# Fitting a nanobody to a cupin surface

The surface this nanobody covers is a stretch of β-strands and adjoining loops, mixing nonpolar side chains, charged groups and exposed backbone. It belongs to a cupin domain-containing protein from Rhizobium leguminosarum. Every structure and binding effect here is inferred by computation, not observed.

Target sequence: MATALKVELASLRQGDGLTAAFEGRAHEAPVSFFEVDMKEGGSVPLHRHPYAELWIVADGEVAFTVDGESGPARIGEVVIVPAGIAHCFQNTGRGRLQMTCIHASDTFITEWL

Starting nanobody: QVQLVESGGGLVQTGDSLRLSCAASGRTDSINIMGWFRQAPGKERELVAAIFLDLPSTYYADFAKGRFTISRDNAKNMLYLRMSSLKPEDTAVYYCAAPGAGYSTLTINEFDYWGQGTQVTVSS

Predicted complex (target, then binder):
Amino acid sequence: MATALKVELASLRQGDGLTAAFEGRAHEAPVSFFEVDMKEGGSVPLHRHPYAELWIVADGEVAFTVDGESGPARIGEVVIVPAGIAHCFQNTGRGRLQMTCIHASDTFITEWL
Amino acid sequence: QVQLVESGGGLVQTGDSLRLSCAASGRTDSINIMGWFRQAPGKERELVAAIFLDLPSTYYADFAKGRFTISRDNAKNMLYLRMSSLKPEDTAVYYCAAPGAGYSTLTINEFDYWGQGTQVTVSS
């Protein structure tokens, strides 16, 4: 019997934070993701991964810098961060940013810069 | 507007463990990253570990990986650094720190709020 495995996103949150983190390694899945829920003015500083990352904005606005080039992203857009490329982002909108960040790896590997 | 106060330093022997604490107070609702830095005599202050409050993610310097654990008690606004397998080269003043809003790197220049530091001395 092939059974779908389900995990509650709320069980993947830490402390009082609303962002969830999923590492596929624990489930033999080849991807990991953050389900970002970030307060107004929140940010993630400059870093890079040995794999590509995709951002899908579900609600709100994000300002990114990727390879030194800045821009906004909004609902309906996918931001593509190639492997090895330095990037950062900030919630510059009003209200919370809700965004899925998909990492092409079964575990998170981050080099902070 | 943010105040950080470290505690838990002391004199220990090589191989011992020690837990540092940092109490945060004031307008902490704007803080989304907290970290520990250290400064040995005659050396530059260096980042040891950082924890993200909006992401379940942590950073460790190479010398800290496998030996140090950063954690946080959100209800108490407490940041911790558990240090194990301590070596004489870990002797330093340890600082709790946080950046202001909107910073783009984890470099020392981006950190606006600092504690006064707590001394850790590891004897042979």
């Amino acid at each position: 019997m092939a059974t779908a495995l389900k995990v509650e996103l709320a069980s993947l949150r830490q402390g009082d934070g609303l962002t969830a983190a999923f590492e596929g390694r624990a489930h033999e899945a080849p991807v990991s993701f953050f389900e970002v829920d970030m307060k107004e003015g929140g940010s993630v500083p400059l870093h890079r991964h040995p794999y590509a990352e995709l951002w899908i904005v579900a609600d709100g606005e994000v300002a990114f810098t990727v390879d030194g080039e800045s821009g906004p992203a909004r609902i309906g857009e996918v931001v593509i961060v190639p492997a090895g490329i330095a990037h950062c982002f900030q919630n510059t909108g009003r209200g919370r940013l809700q965004m899925t960040c998909i990492h092409a790896s079964d575990t998170f590997i981050t080099e902070w810069l | 507007q943010v105040q950080l106060v470290e505690s838990g330093g002391g004199l220990v022997q090589t191989g011992d463990s020690l837990r540092l604490s940092c109490a945060a107070s004031g307008r902490t609702d704007s803080i989304n990253i907290m970290g520990w830095f250290r400064q040995a005599p005659g050396k530059e202050r260096e980042l040891v570990a950082a924890i993200f409050l909006d992401l379940p993610s942590t950073y460790y310097a190479d010398f800290a990986k496998g030996r140090f654990t950063i954690s946080r008690d959100n209800a108490k606004n407490m940041l911790y650094l558990r240090m194990s397998s301590l070596k004489p080269e870990d002797t330093a003043v340890y600082y709790c720190a946080a950046p202001g809003a909107g910073y783009s790197t984890l470099t020392i220049n981006e950190f606006d709020y600092w504690g006064q530091g707590t001394q850790v001395t590891v004897s042979s």

Numbering runs sequentially along each chain, without an antibody scheme. Each mutant is made from, and compared with, the best design so far, called the incumbent.

## 1. F52→W

Problem: What does a larger ring do at this CDR2 position?

Solution: F52→W is predicted to weaken binding. The original phenylalanine rests against target P45 and W112. Tryptophan may be too bulky there, but the mutant cannot be placed reliably.

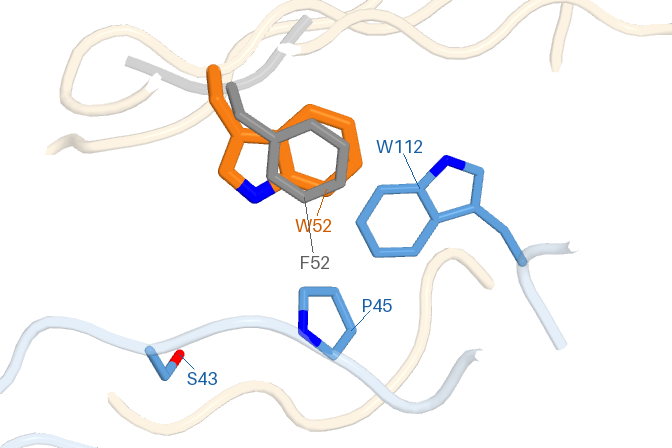
F52→W beside target P45 and W112, with the old side chain gray, the new one orange and target residues blue. These views use one predicted model apiece and draw its polar contacts as dashes; the text follows the consensus of the predictions, so the two can differ.

## 2. S57→R

Problem: How does a long, positive side chain fare in CDR2?

Solution: S57→R scores about level with the incumbent and is not kept. Serine only grazes target W112, and the mutant's pose is too uncertain to interpret.

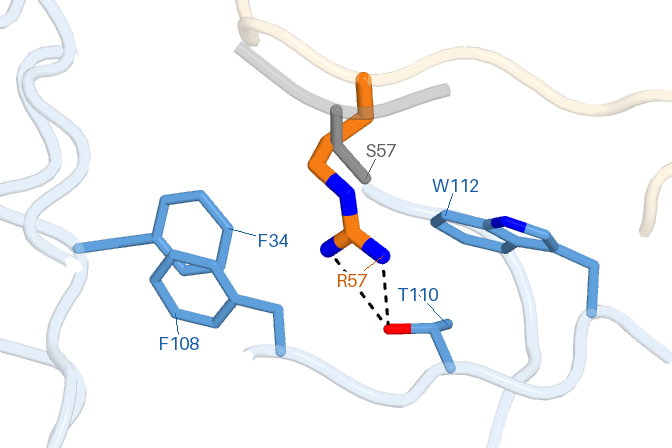
S57→R with target F34, F108, T110 and W112.

## 3. A101→V

Problem: Does extra nonpolar bulk matter here in CDR3?

Solution: A101→V leaves predicted affinity about unchanged, so alanine stays. It has no consistent partner, and valine merely brushes target G41 and Q90, probably too lightly to matter.

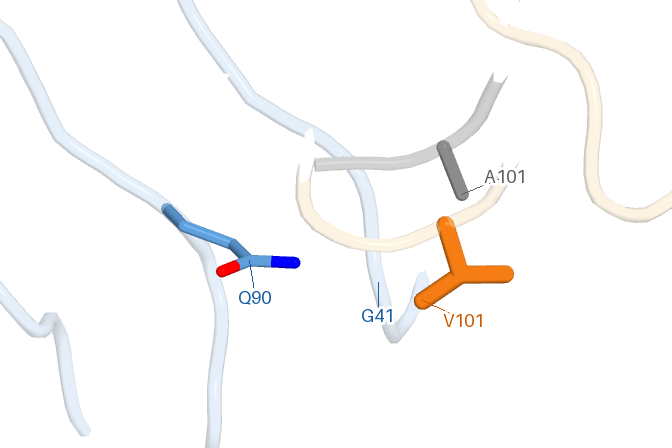
A101→V near target G41 and Q90.

## 4. L55→F

Problem: What happens when CDR2's leucine becomes aromatic?

Solution: L55→F is predicted to strengthen binding and is carried forward. Both residues lie against target T19, F34 and V44, but the ring plausibly fills this largely nonpolar patch more fully. Hydrogen bonds also appear from binder N32 and D54 to target K39, and from binder N74 to target D16.

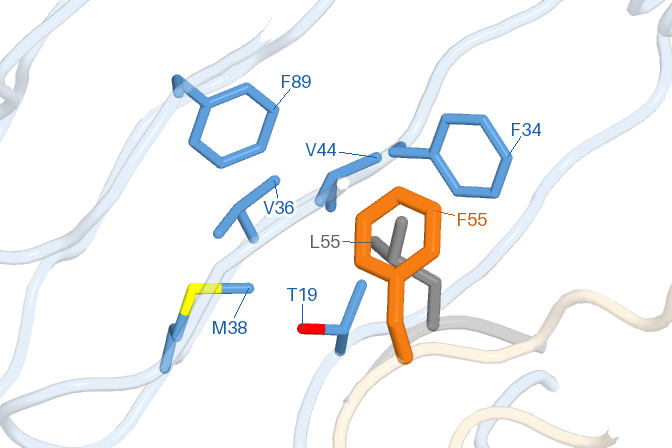
L55→F among target T19, F34, V36 and V44.

## 5. S104→T

Problem: What does an added methyl group do in CDR3?

Solution: S104→T is computed to be roughly neutral and is set aside. Either residue bonds backbone to backbone with target L46, an interaction that does not use the side chain.

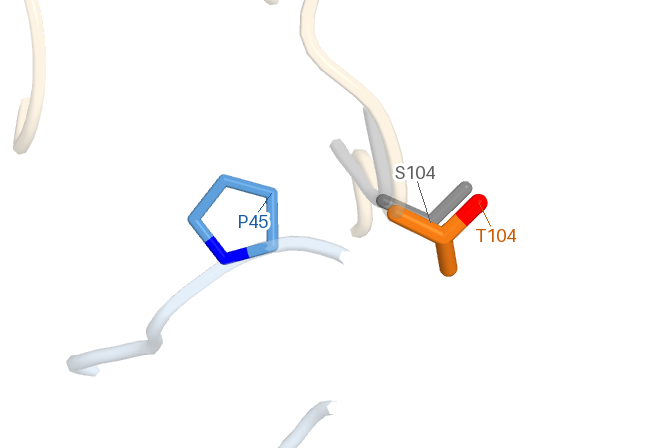
S104→T beside target P45.

## 6. N32→D

Problem: How does a negative charge in CDR1 affect the design?

Solution: With N32→D, predicted affinity hardly moves, and the incumbent stands. A hydrogen bond to target K39 becomes a salt bridge. The cost of stripping water from the charges may offset their attraction.

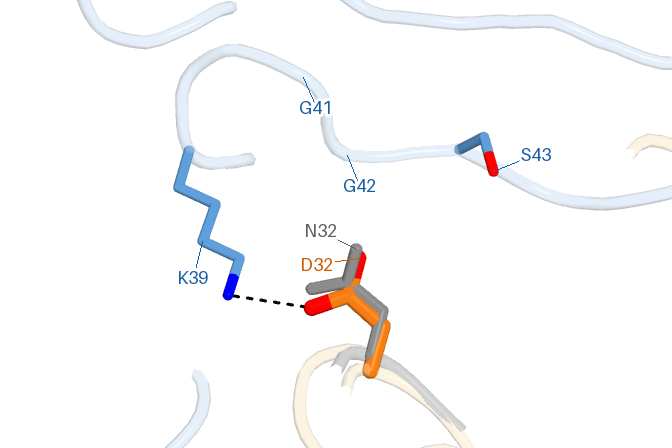
N32→D with target K39, G41, G42 and S43.

## 7. N32→D/Y59→I

Problem: What if that aspartate comes with an isoleucine in CDR2?

Solution: N32→D/Y59→I scores above the incumbent, and both edits are kept. Binder D32 now sits against target G42 and hydrogen-bonds to the S43 backbone, while the backbone of binder I31 picks up target K39. Isoleucine, like tyrosine, leans on target W112. Since N32→D alone is neutral, the gain seems to need Y59→I, whether independently or in combination.

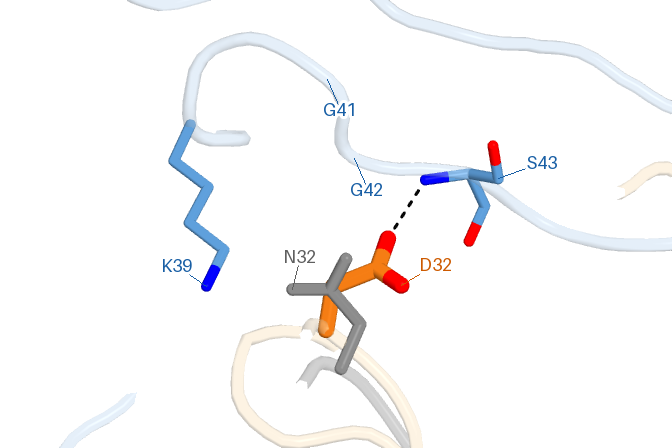
The N32→D edit near target K39, G42 and S43.

## 8. F55→H

Problem: How does a smaller, polar ring compare at this CDR2 position?

Solution: F55→H is computed to be strongly unfavorable. No dependable pose emerges, but histidine presumably suits target T19, F34 and V44 poorly, because its ring nitrogens need polar partners when buried.

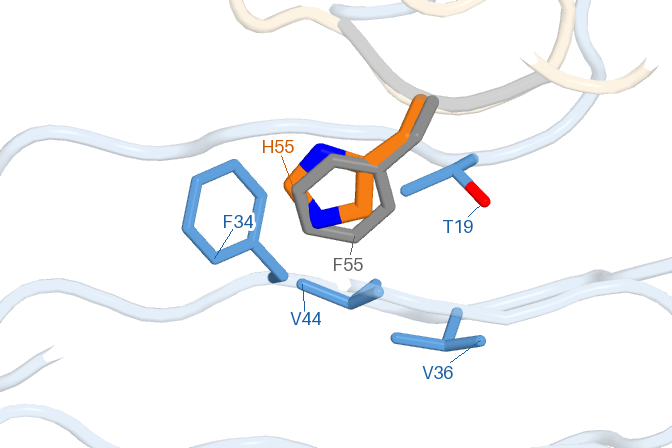
F55→H among target T19, F34, V36 and V44.

## 9. D54→E

Problem: What follows from lengthening this CDR2 acid by one carbon?

Solution: D54→E is predicted to boost binding and joins the incumbent. The salt bridge to target R96 persists, while a backbone hydrogen bond to target T19 gives way to packing against G17 and K39. The backbones of binder G102 and Y103 also gain hydrogen bonds to target Q90. The longer reach may let the loops settle more comfortably.

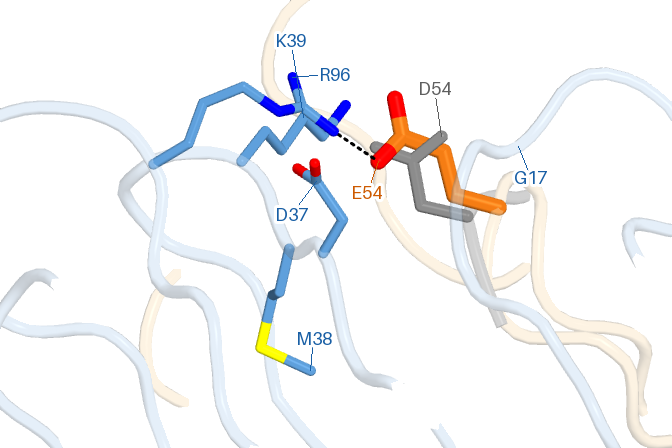
D54→E with target G17, K39 and R96.

## 10. S104→T

Problem: How does the CDR3 threonine behave in this new background?

Solution: S104→T again makes little predicted difference, and serine remains. The backbone bond to target L46 holds and threonine reaches target C88, but binder D32 loses contact with target G42, perhaps cancelling any benefit.

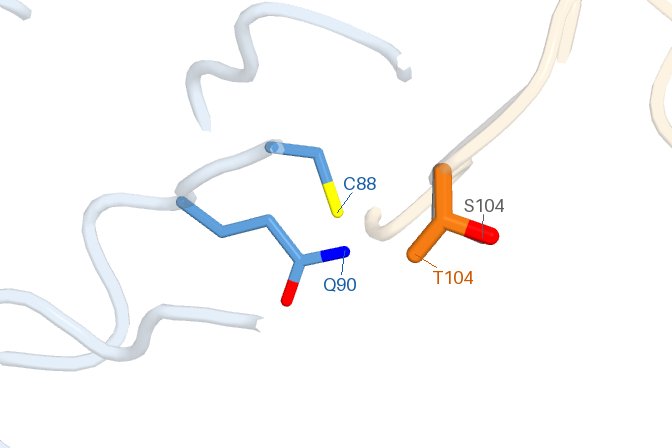
S104→T near target C88 and Q90.

## 11. F52→N/T105→I

Problem: What comes of making CDR2 more polar and CDR3 less so?

Solution: Predicted affinity decreases sharply with F52→N/T105→I. Asparagine hydrogen-bonds to the target S43 backbone but gives up phenylalanine's packing against P45 and W112. Binder position 105 only skims the target either way. The lost ring is the likelier cause, though neither edit is tested alone.

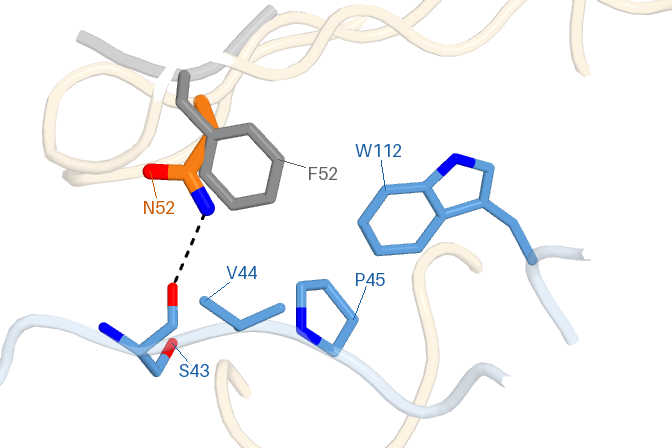
The F52→N edit with target S43, P45 and W112.

## 12. L106→Q

Problem: What changes when an amide replaces this CDR3 leucine?

Solution: L106→Q scores far below the incumbent. Leucine's contact with target P45 is exchanged for a backbone bond to target L46, and binder Y103 loses its hold on target S43. New contacts form elsewhere, but the leucine may be needed to seat the loop.

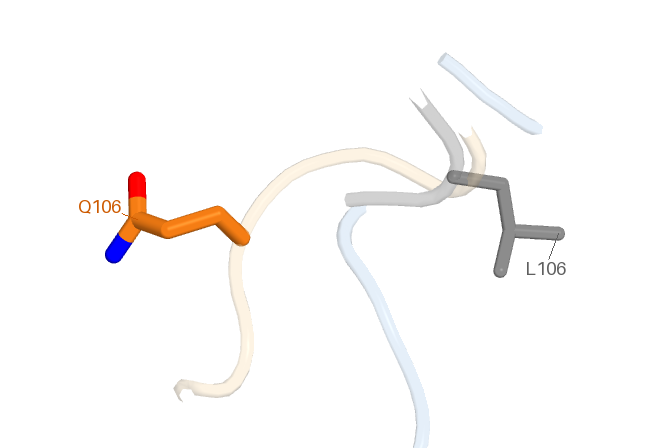
L106→Q with the old binder overlaid on the new pose and no target residue near enough to draw.

## 13. G102→E

Problem: What if this CDR3 glycine gains an acidic side chain?

Solution: G102→E is predicted to diminish binding. Glycine's backbone hydrogen bond to target Q90 disappears, and glutamate finds no lasting partner. The loop may rely on a backbone shape that glycine adopts more easily.

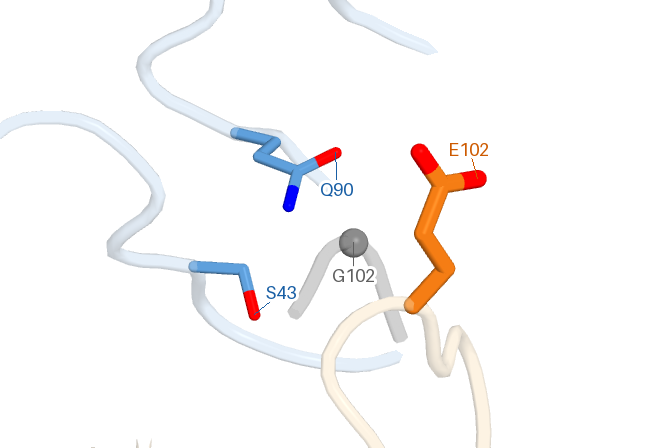
G102→E near target S43 and Q90.

## 14. Y103→W

Problem: How does tryptophan compare with tyrosine in CDR3?

Solution: Y103→W is predicted to weaken binding greatly. Tyrosine nestles against target S43 and P45 and forms hydrogen bonds with S43 and Q90. Tryptophan retains P45 and some bonding to S43, but neither it nor binder G102 holds target Q90. The larger ring probably disturbs this network.

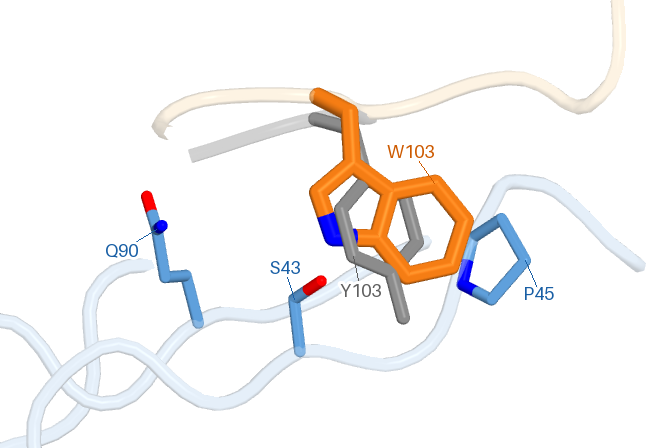
Y103→W with target S43, P45 and Q90.

## 15. P56→Y/I59→L

Problem: What happens when CDR2 trades proline for tyrosine and isoleucine for its isomer?

Solution: P56→Y/I59→L is computed to be highly unfavorable. In the incumbent, proline fits against target Q14, T19 and F34, and isoleucine against W112. Losing proline's compact rigidity may matter, but the mutant has no trustworthy pose and the edits' effects cannot be separated.

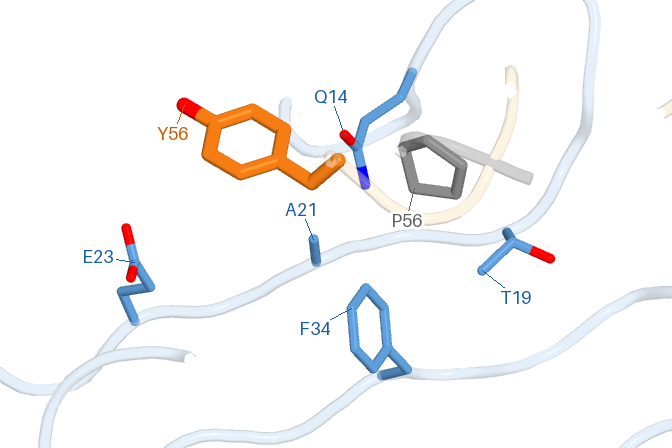
The P56→Y edit near target Q14, T19, A21 and F34.

## 16. F55→L

Problem: How does CDR2's original leucine fare now that its neighbors have changed?

Solution: Predicted affinity decreases with F55→L, so phenylalanine stays. Leucine keeps target T19 but loses F34 and V44, supporting the idea that this patch prefers a large nonpolar ring.

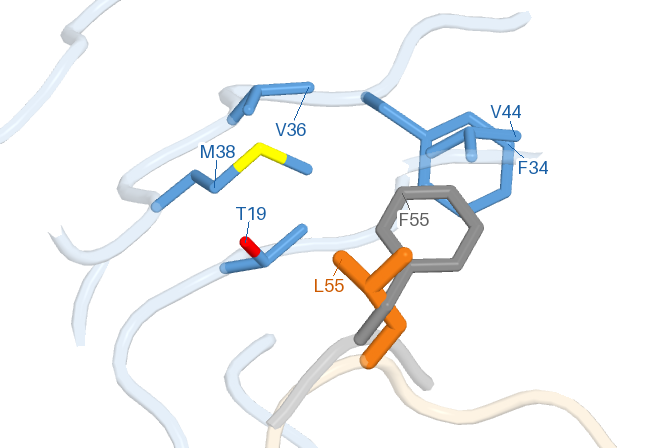
F55→L among target T19, F34 and V44.

## What this target wants

The best design overall is mutant 9, carrying N32→D/D54→E/L55→F/Y59→I. It scores far above the start, and its interface is predicted with moderate confidence.

Final nanobody: QVQLVESGGGLVQTGDSLRLSCAASGRTDSIDIMGWFRQAPGKERELVAAIFLEFPSTIYADFAKGRFTISRDNAKNMLYLRMSSLKPEDTAVYYCAAPGAGYSTLTINEFDYWGQGTQVTVSS

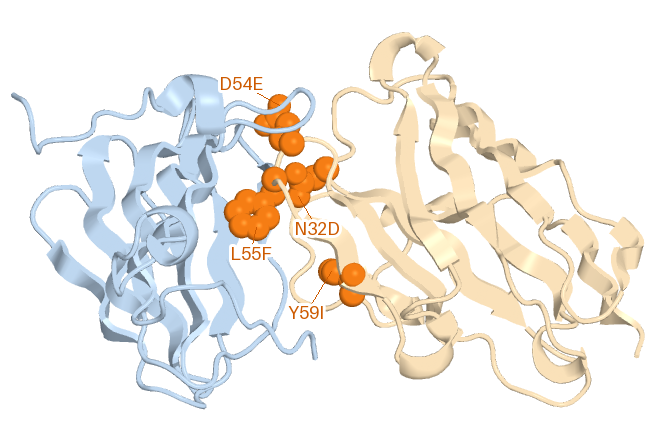
The final complex, with the target pale blue, the binder pale orange and side chains that differ from the start as orange spheres.

In CDR2, the predictions favor closely fitted nonpolar side chains: phenylalanine at 52 against target P45 and W112, and phenylalanine at 55 against target T19, F34 and V44. Glutamate at 54 suits target R96. Isoleucine at 59, against target W112, is favored together with aspartate at CDR1 position 32. Proline at 56 seems worth keeping, although it is changed only in a double mutant.

In CDR3, they favor glycine at 102, tyrosine at 103 and leucine at 106, which together engage target Q90, S43 and P45. Position 104 binds target L46 through its backbone and accepts serine or threonine.

The predictions argue against tryptophan at 52 or 103, histidine or leucine at 55, glutamate at 102 and glutamine at 106. Added bulk at the peripheral positions 57 and 101 brings no computed gain.